The target was a DUF4377 domain-containing protein from Dysgonomonas.

Target sequence: MHKSILALLGIILFLGSCTNNKNVERLTVASDYGACVGVVPQKCLWIKAEGSDQWEFWYSDIEGFNYEPGYEYVLEVKRESVALPAADQSSIKYVLEKVISKTRKQSEGLPM

Starting nanobody (both chains numbered sequentially): EVQLVESGGGLVQAGGSLRLSCVASGITLSNYEIAWYRQPPGNERDWVATIARFFTDYADSVKGRFTVSRDNAKNTLYLQMNSLEPEDTATYYCWDYVNKIWGQGTLVTVSS

All structures and binding effects here were computed, and none was measured.

## Design 1: Thr50Asp and Asp57Phe

Together, the CDR2 mutations Thr50Asp and Asp57Phe were predicted to be very damaging. Thr50 had hydrogen-bonded to target Ser91, while Asp57 only grazed target Ser81. The variant could not be placed reliably on the target, and neither mutation could be blamed individually.

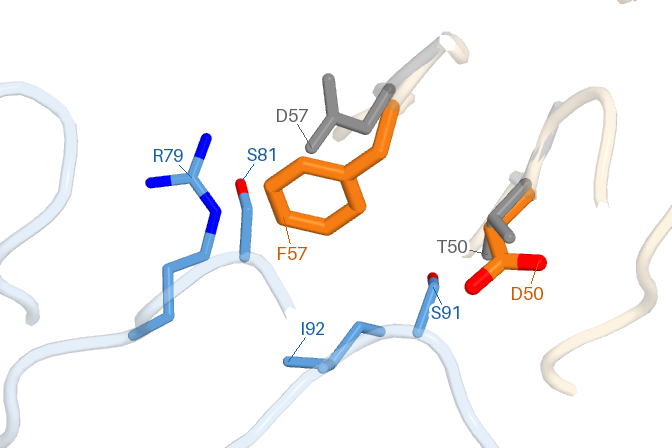
Thr50Asp and Asp57Phe overlaid on the earlier pose near target Arg79, Ser81, Ser91 and Ile92, with old side chains gray, new ones orange and target residues blue. These views use one predicted model apiece and draw its polar contacts as dashes; the text counts only contacts that most of the models share.

## Design 2: Val98Ile

With Val98Ile in CDR3, the nanobody was predicted to bind worse. Valine had rested against target Tyr59, and isoleucine left the binding mode uncertain. There may have been little room for an extra carbon.

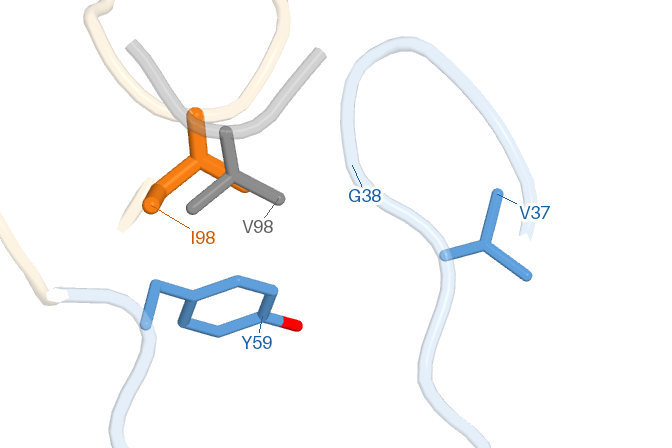
Val98Ile near target Val37, Gly38 and Tyr59.

## Design 3: Glu33Pro

Glu33Pro in CDR1 made a much poorer predicted binder. The glutamate had hydrogen-bonded to target Ser90 and lain against it and Ile92. No dependable pose remained, perhaps because proline cannot replace that polar side chain and also constrains the backbone.

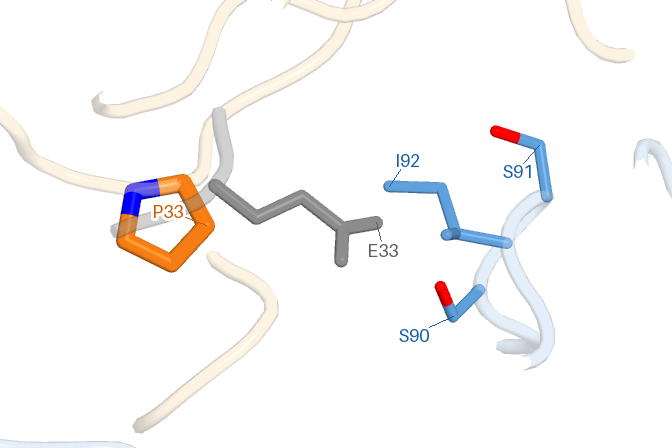
Glu33Pro overlaid on the earlier pose, with target Ser90, Ser91 and Ile92.

## Design 4: Thr50Tyr

Thr50Tyr was predicted to be highly harmful. Threonine's hydrogen bond to target Ser91 gave way to an uncertain placement of the whole nanobody. Tyrosine also has a hydroxyl, but carries it on a large ring that probably did not fit the same site.

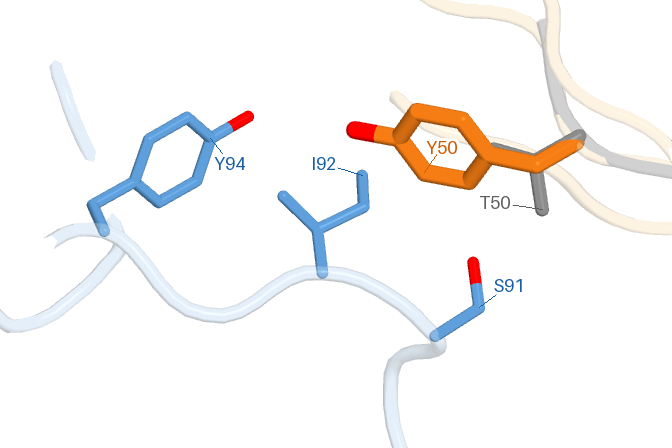
Thr50Tyr overlaid on the earlier pose, with target Ser91, Ile92 and Tyr94.

## Design 5: Tyr32Ser

The CDR1 mutation Tyr32Ser was predicted to be severely damaging. Tyr32 had pressed against target Trp58 and Tyr59 and hydrogen-bonded to Ser60, including its backbone. The serine variant had no trustworthy pose, suggesting that a short polar side chain could not replace the ring's surface and reach.

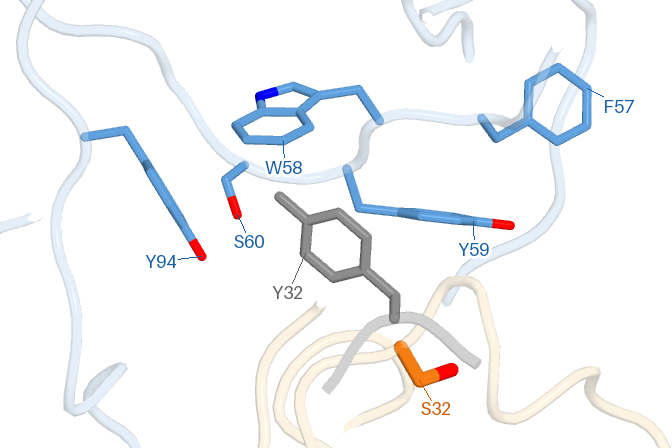
Tyr32Ser beside target Trp58, Tyr59 and Ser60.

## Design 6: Thr50Ser

The nanobody carrying Thr50Ser was predicted to bind far worse. Serine kept a hydroxyl that could in principle bond to target Ser91, yet the complex became uncertain. Threonine's methyl group may therefore have mattered, by filling space or orienting the hydroxyl.

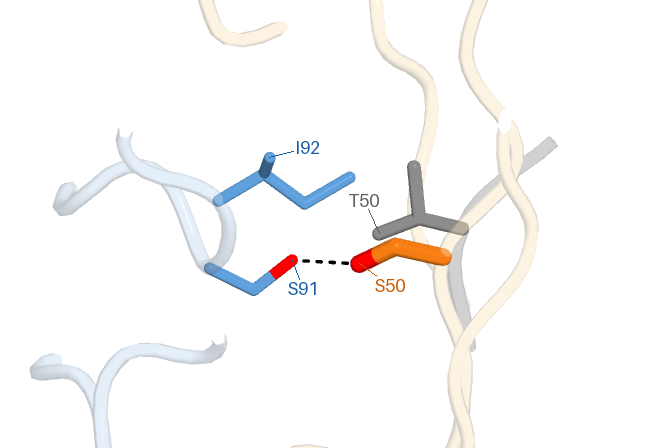
Thr50Ser with target Ser91 and Ile92.

## Design 7: Ile34Leu

Ile34Leu in CDR1 was predicted to be helpful. Neither residue touched the target consistently, so contacts did not explain the gain. This position usually faces the nanobody's core, where leucine may have adjusted how the loop sat. The variant became the working design.

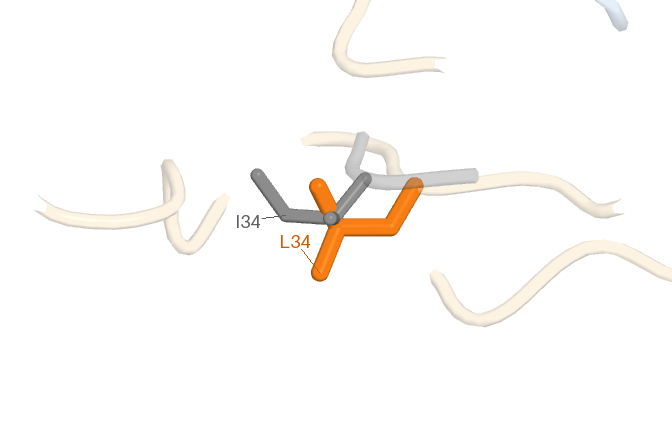
Ile34Leu, with no target residue close enough to show.

## Design 8: Ala52Thr and Phe54Leu

Combining Ala52Thr and Phe54Leu in CDR2 gave a better predicted binder. Ala52 had made no lasting contact, whereas threonine brushed target Ile92 and Tyr94. Phe54 had leaned on target Ala49, and leucine met target Trp58 instead. The pair may have fitted this largely hydrophobic surface more closely, though their contributions could not be separated. Both were carried forward.

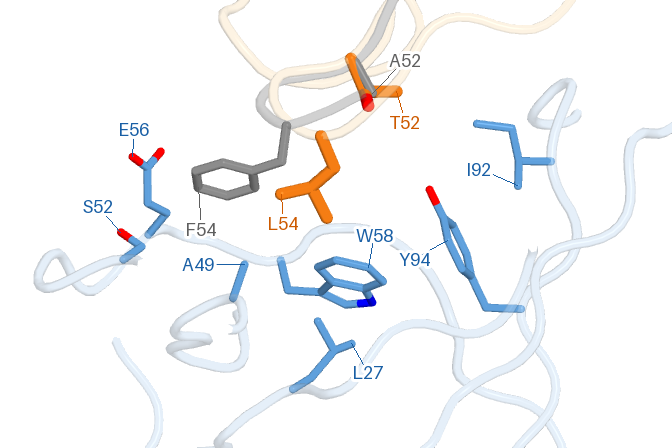
Ala52Thr and Phe54Leu near target Ala49, Trp58, Ile92 and Tyr94.

## Design 9: Tyr97Arg

In CDR3, Tyr97Arg was predicted to be very harmful. The tyrosine had lain along target loop residues Gln89 and Ser90, and with arginine no pose was convincing. A flexible, charged chain was probably a poor substitute for the broad ring.

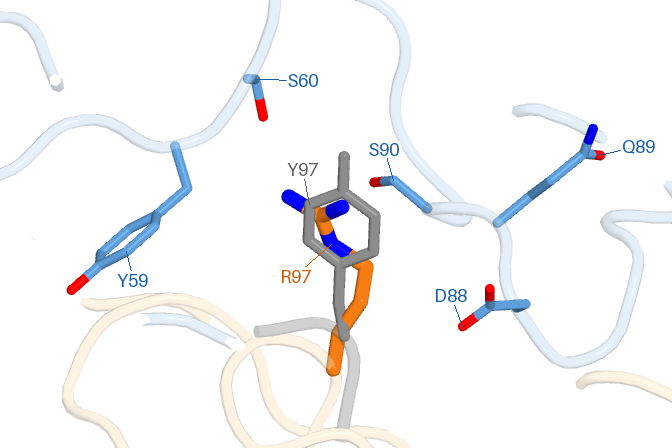
Tyr97Arg near target Tyr59, Gln89 and Ser90.

## Design 10: Phe55Val

Phe55Val in CDR2 yielded a poorer predicted binder. Phenylalanine had spanned target Arg79 and Ile92, but the shorter valine reached only Arg79. Binder Glu33 also lost touch with target Ile92. A new hydrogen bond from binder Asp57 to target Ser81 apparently did not offset the lost packing.

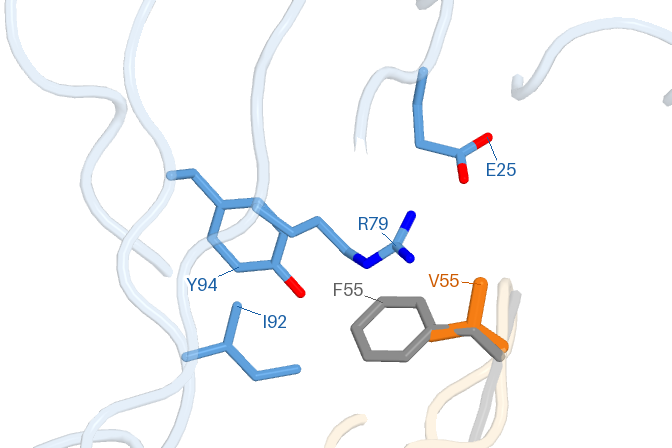
Phe55Val with target Arg79, Ile92 and Tyr94.

## Design 11: Tyr32Arg

Tyr32Arg was predicted to bind much worse than the working design. Tyrosine had packed against target Trp58 and Tyr59 while hydrogen-bonding to Ser60 and the Tyr59 and Ser60 backbone. Arginine is long and can donate hydrogen bonds, but gave no reliable pose, which again pointed to the ring.

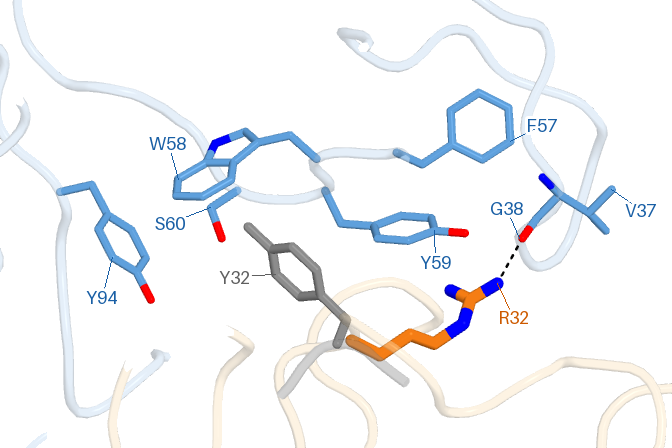
Tyr32Arg beside target Trp58, Tyr59 and Ser60.

## Design 12: Tyr32Val and Trp95Arg

Tyr32Val paired with the CDR3 mutation Trp95Arg was predicted to be highly damaging. The pair removed the ring lying on target Trp58 and Tyr59 and the one against target Asp88, leaving the pose unsettled. Given the earlier results, losing Tyr32 might have sufficed, so little could be inferred about position 95.

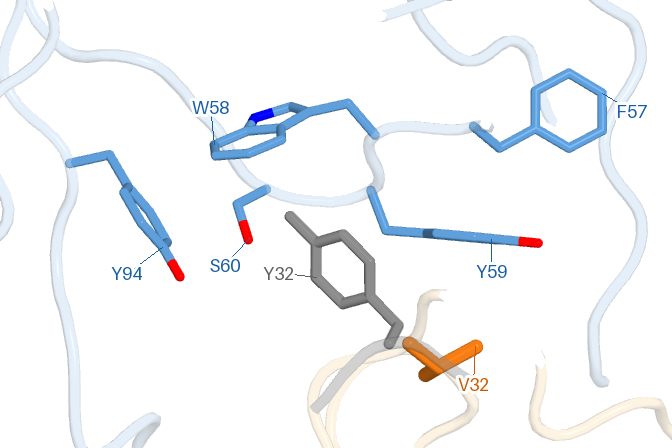
Tyr32Val near target Trp58, Tyr59 and Ser60.

## Design 13: Leu54Ile and Phe55Tyr

A far poorer predicted binder came from Leu54Ile with Phe55Tyr. Residue 54 moved from target Trp58 to Glu25, tyrosine kept phenylalanine's contacts with target Arg79 and Ile92, and binder Asp57 gained a hydrogen bond to target Ser81. The added hydroxyl or the altered branching may have displaced the loop, but the contacts did not clearly account for so large a drop.

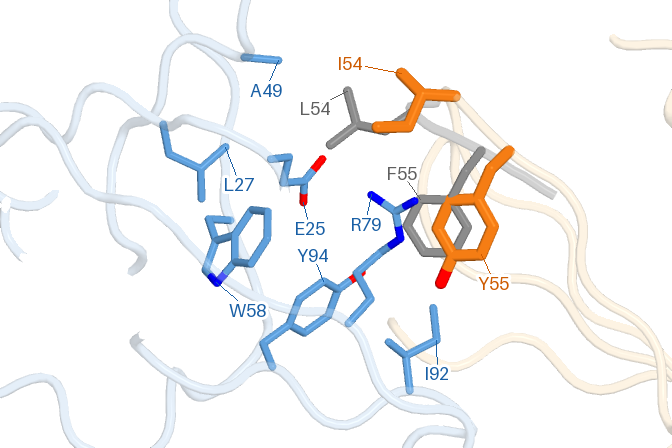
Leu54Ile and Phe55Tyr near target Glu25, Trp58, Arg79 and Ile92.

## Design 14: Arg53Trp

Arg53Trp in CDR2 was predicted to be advantageous. Arginine had formed a salt bridge with target Glu56. Tryptophan still touched Glu56 and also covered target Ile47, Ala49 and Trp58, so burying this hydrophobic patch seemed to outweigh the charge pair. Binder Phe55 picked up target Tyr94 and binder Trp95 hydrogen-bonded to the target Gln89 backbone, although binder Glu33 lost target Ile92. The mutation joined the working design.

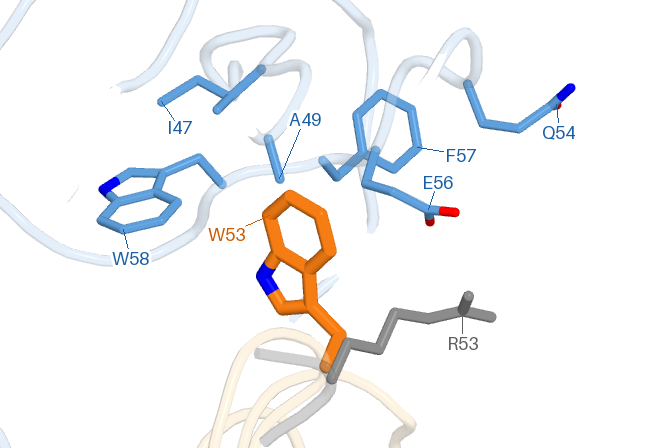
Arg53Trp with target Ile47, Ala49, Glu56 and Trp58.

## Design 15: Glu33Gly and Leu54Phe

Glu33Gly plus Leu54Phe was predicted to bind far worse. Glu33 had hydrogen-bonded to target Ser90 and Ser91, and Leu54 had sat against target Ala49 and Trp58. The variant lacked a credible pose. Since earlier designs had accommodated Phe54, losing the glutamate was the likelier cause, though it was not isolated.

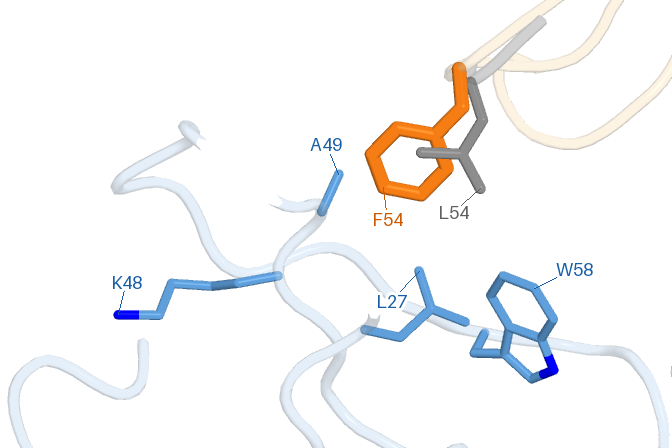
Leu54Phe overlaid on the earlier pose, with target Leu27, Ala49 and Trp58.

## Design 16: Tyr97His

Tyr97His was predicted to be harmful. Tyrosine had bridged target Tyr59, Gln89 and Ser90, while histidine retained only Ser90. Binder Trp95 also lost its hydrogen bond to target Gln89, and binder Lys100 left target Asp88. The smaller ring seemed unable to hold CDR3 against both target loops.

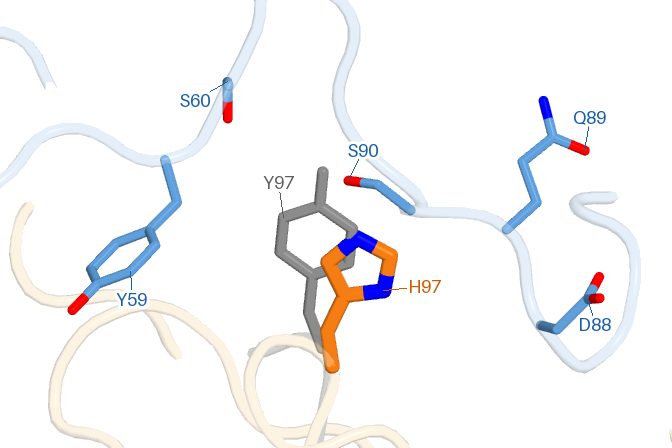
Tyr97His near target Tyr59, Asp88, Gln89 and Ser90.

## Design 17: Glu33Gln and Phe55Trp

Jointly, Glu33Gln and Phe55Trp were predicted to be very damaging. Glutamine kept the hydrogen bond to target Ser90 but not those to Ser91. Tryptophan added target Glu25 to phenylalanine's partners, and binder Trp47 and Trp102 found new contacts. However, binder Leu54 left target Ala49, and binder Asp57 lost a salt bridge with target Arg79. Either the missing charge or the bulkier ring could have shifted the interface.

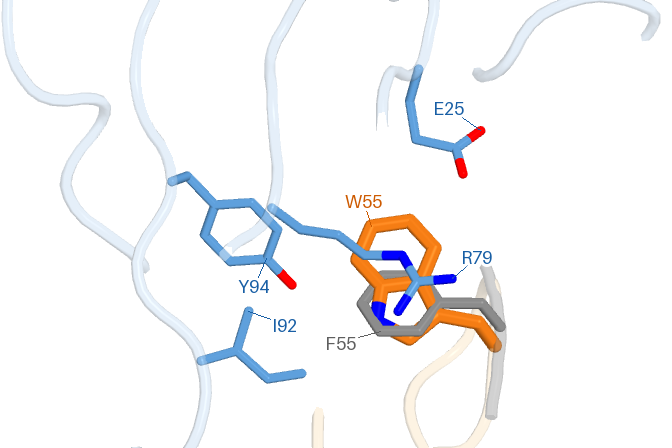
Phe55Trp with target Glu25, Arg79, Ile92 and Tyr94.

## Design 18: Leu54Ile

On its own, Leu54Ile was predicted to be harmless, though no improvement. Isoleucine met target Ala49 and Trp58 just as leucine had. This cast suspicion on Phe55Tyr in design 13, although that design lacked Trp53. The working design kept leucine.

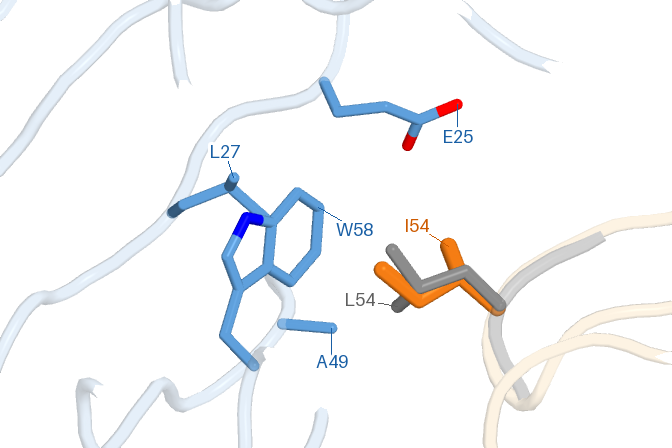
Leu54Ile near target Ala49 and Trp58.

## Design 19: Asn99Thr

Asn99Thr in CDR3 was predicted to be tolerated, with essentially no change. Asparagine had skimmed target Val39, and threonine skimmed both Gly38 and Val39, as might be expected at the interface rim. Gains and losses elsewhere, largely around target Ser90 and Ser91, seemed to cancel. The mutation was not kept.

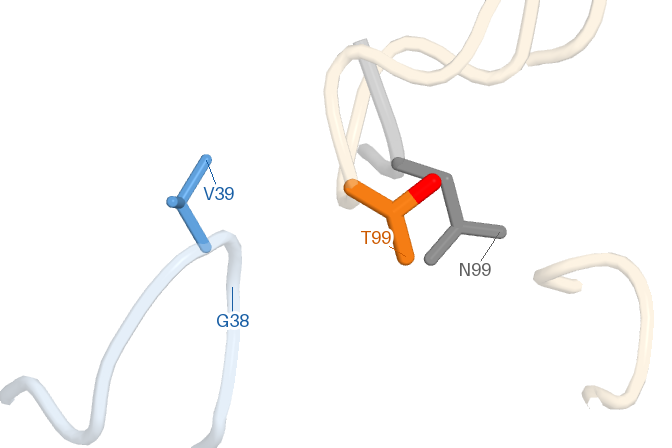
Asn99Thr beside target Gly38 and Val39.

## The best design

Design 14 was the best overall, carrying Ile34Leu, Ala52Thr, Arg53Trp and Phe54Leu. It was predicted to bind far better than the starting nanobody, with a confidently modelled interface.

Final sequence: EVQLVESGGGLVQAGGSLRLSCVASGITLSNYELAWYRQPPGNERDWVATITWLFTDYADSVKGRFTVSRDNAKNTLYLQMNSLEPEDTATYYCWDYVNKIWGQGTLVTVSS

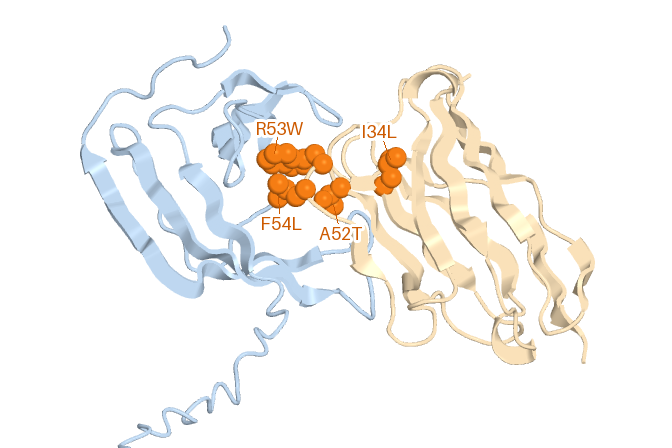
The final complex, with the target pale blue, the binder pale orange and the mutated side chains as orange spheres.

## What the target wanted

The predictions favored ring-bearing and hydrophobic side chains across the target's strands. Binder Trp53 covered target Ile47, Ala49 and Trp58, with leucine or isoleucine at 54 alongside it, and binder Phe55 lay on target Arg79, Ile92 and Tyr94. Around target Tyr59, they favored binder Tyr32 for packing and hydrogen bonding, the compact Val98, and Tyr97 reaching across to target Gln89 and Ser90.

At target Ser90 and Ser91, the preference was for precisely placed polar groups, namely binder Glu33 and Thr50. Leucine was favored at binder position 34, and Thr52 as a pair with Leu54, while position 99 accepted asparagine or threonine.

The predictions argued against replacing binder Tyr32, Glu33, Thr50 or Tyr97, shrinking Phe55 or enlarging Val98. Tyrosine and tryptophan at 55 were also suspect, though tested only in pairs. Even changes as conservative as Thr50Ser and Val98Ile were predicted to weaken binding.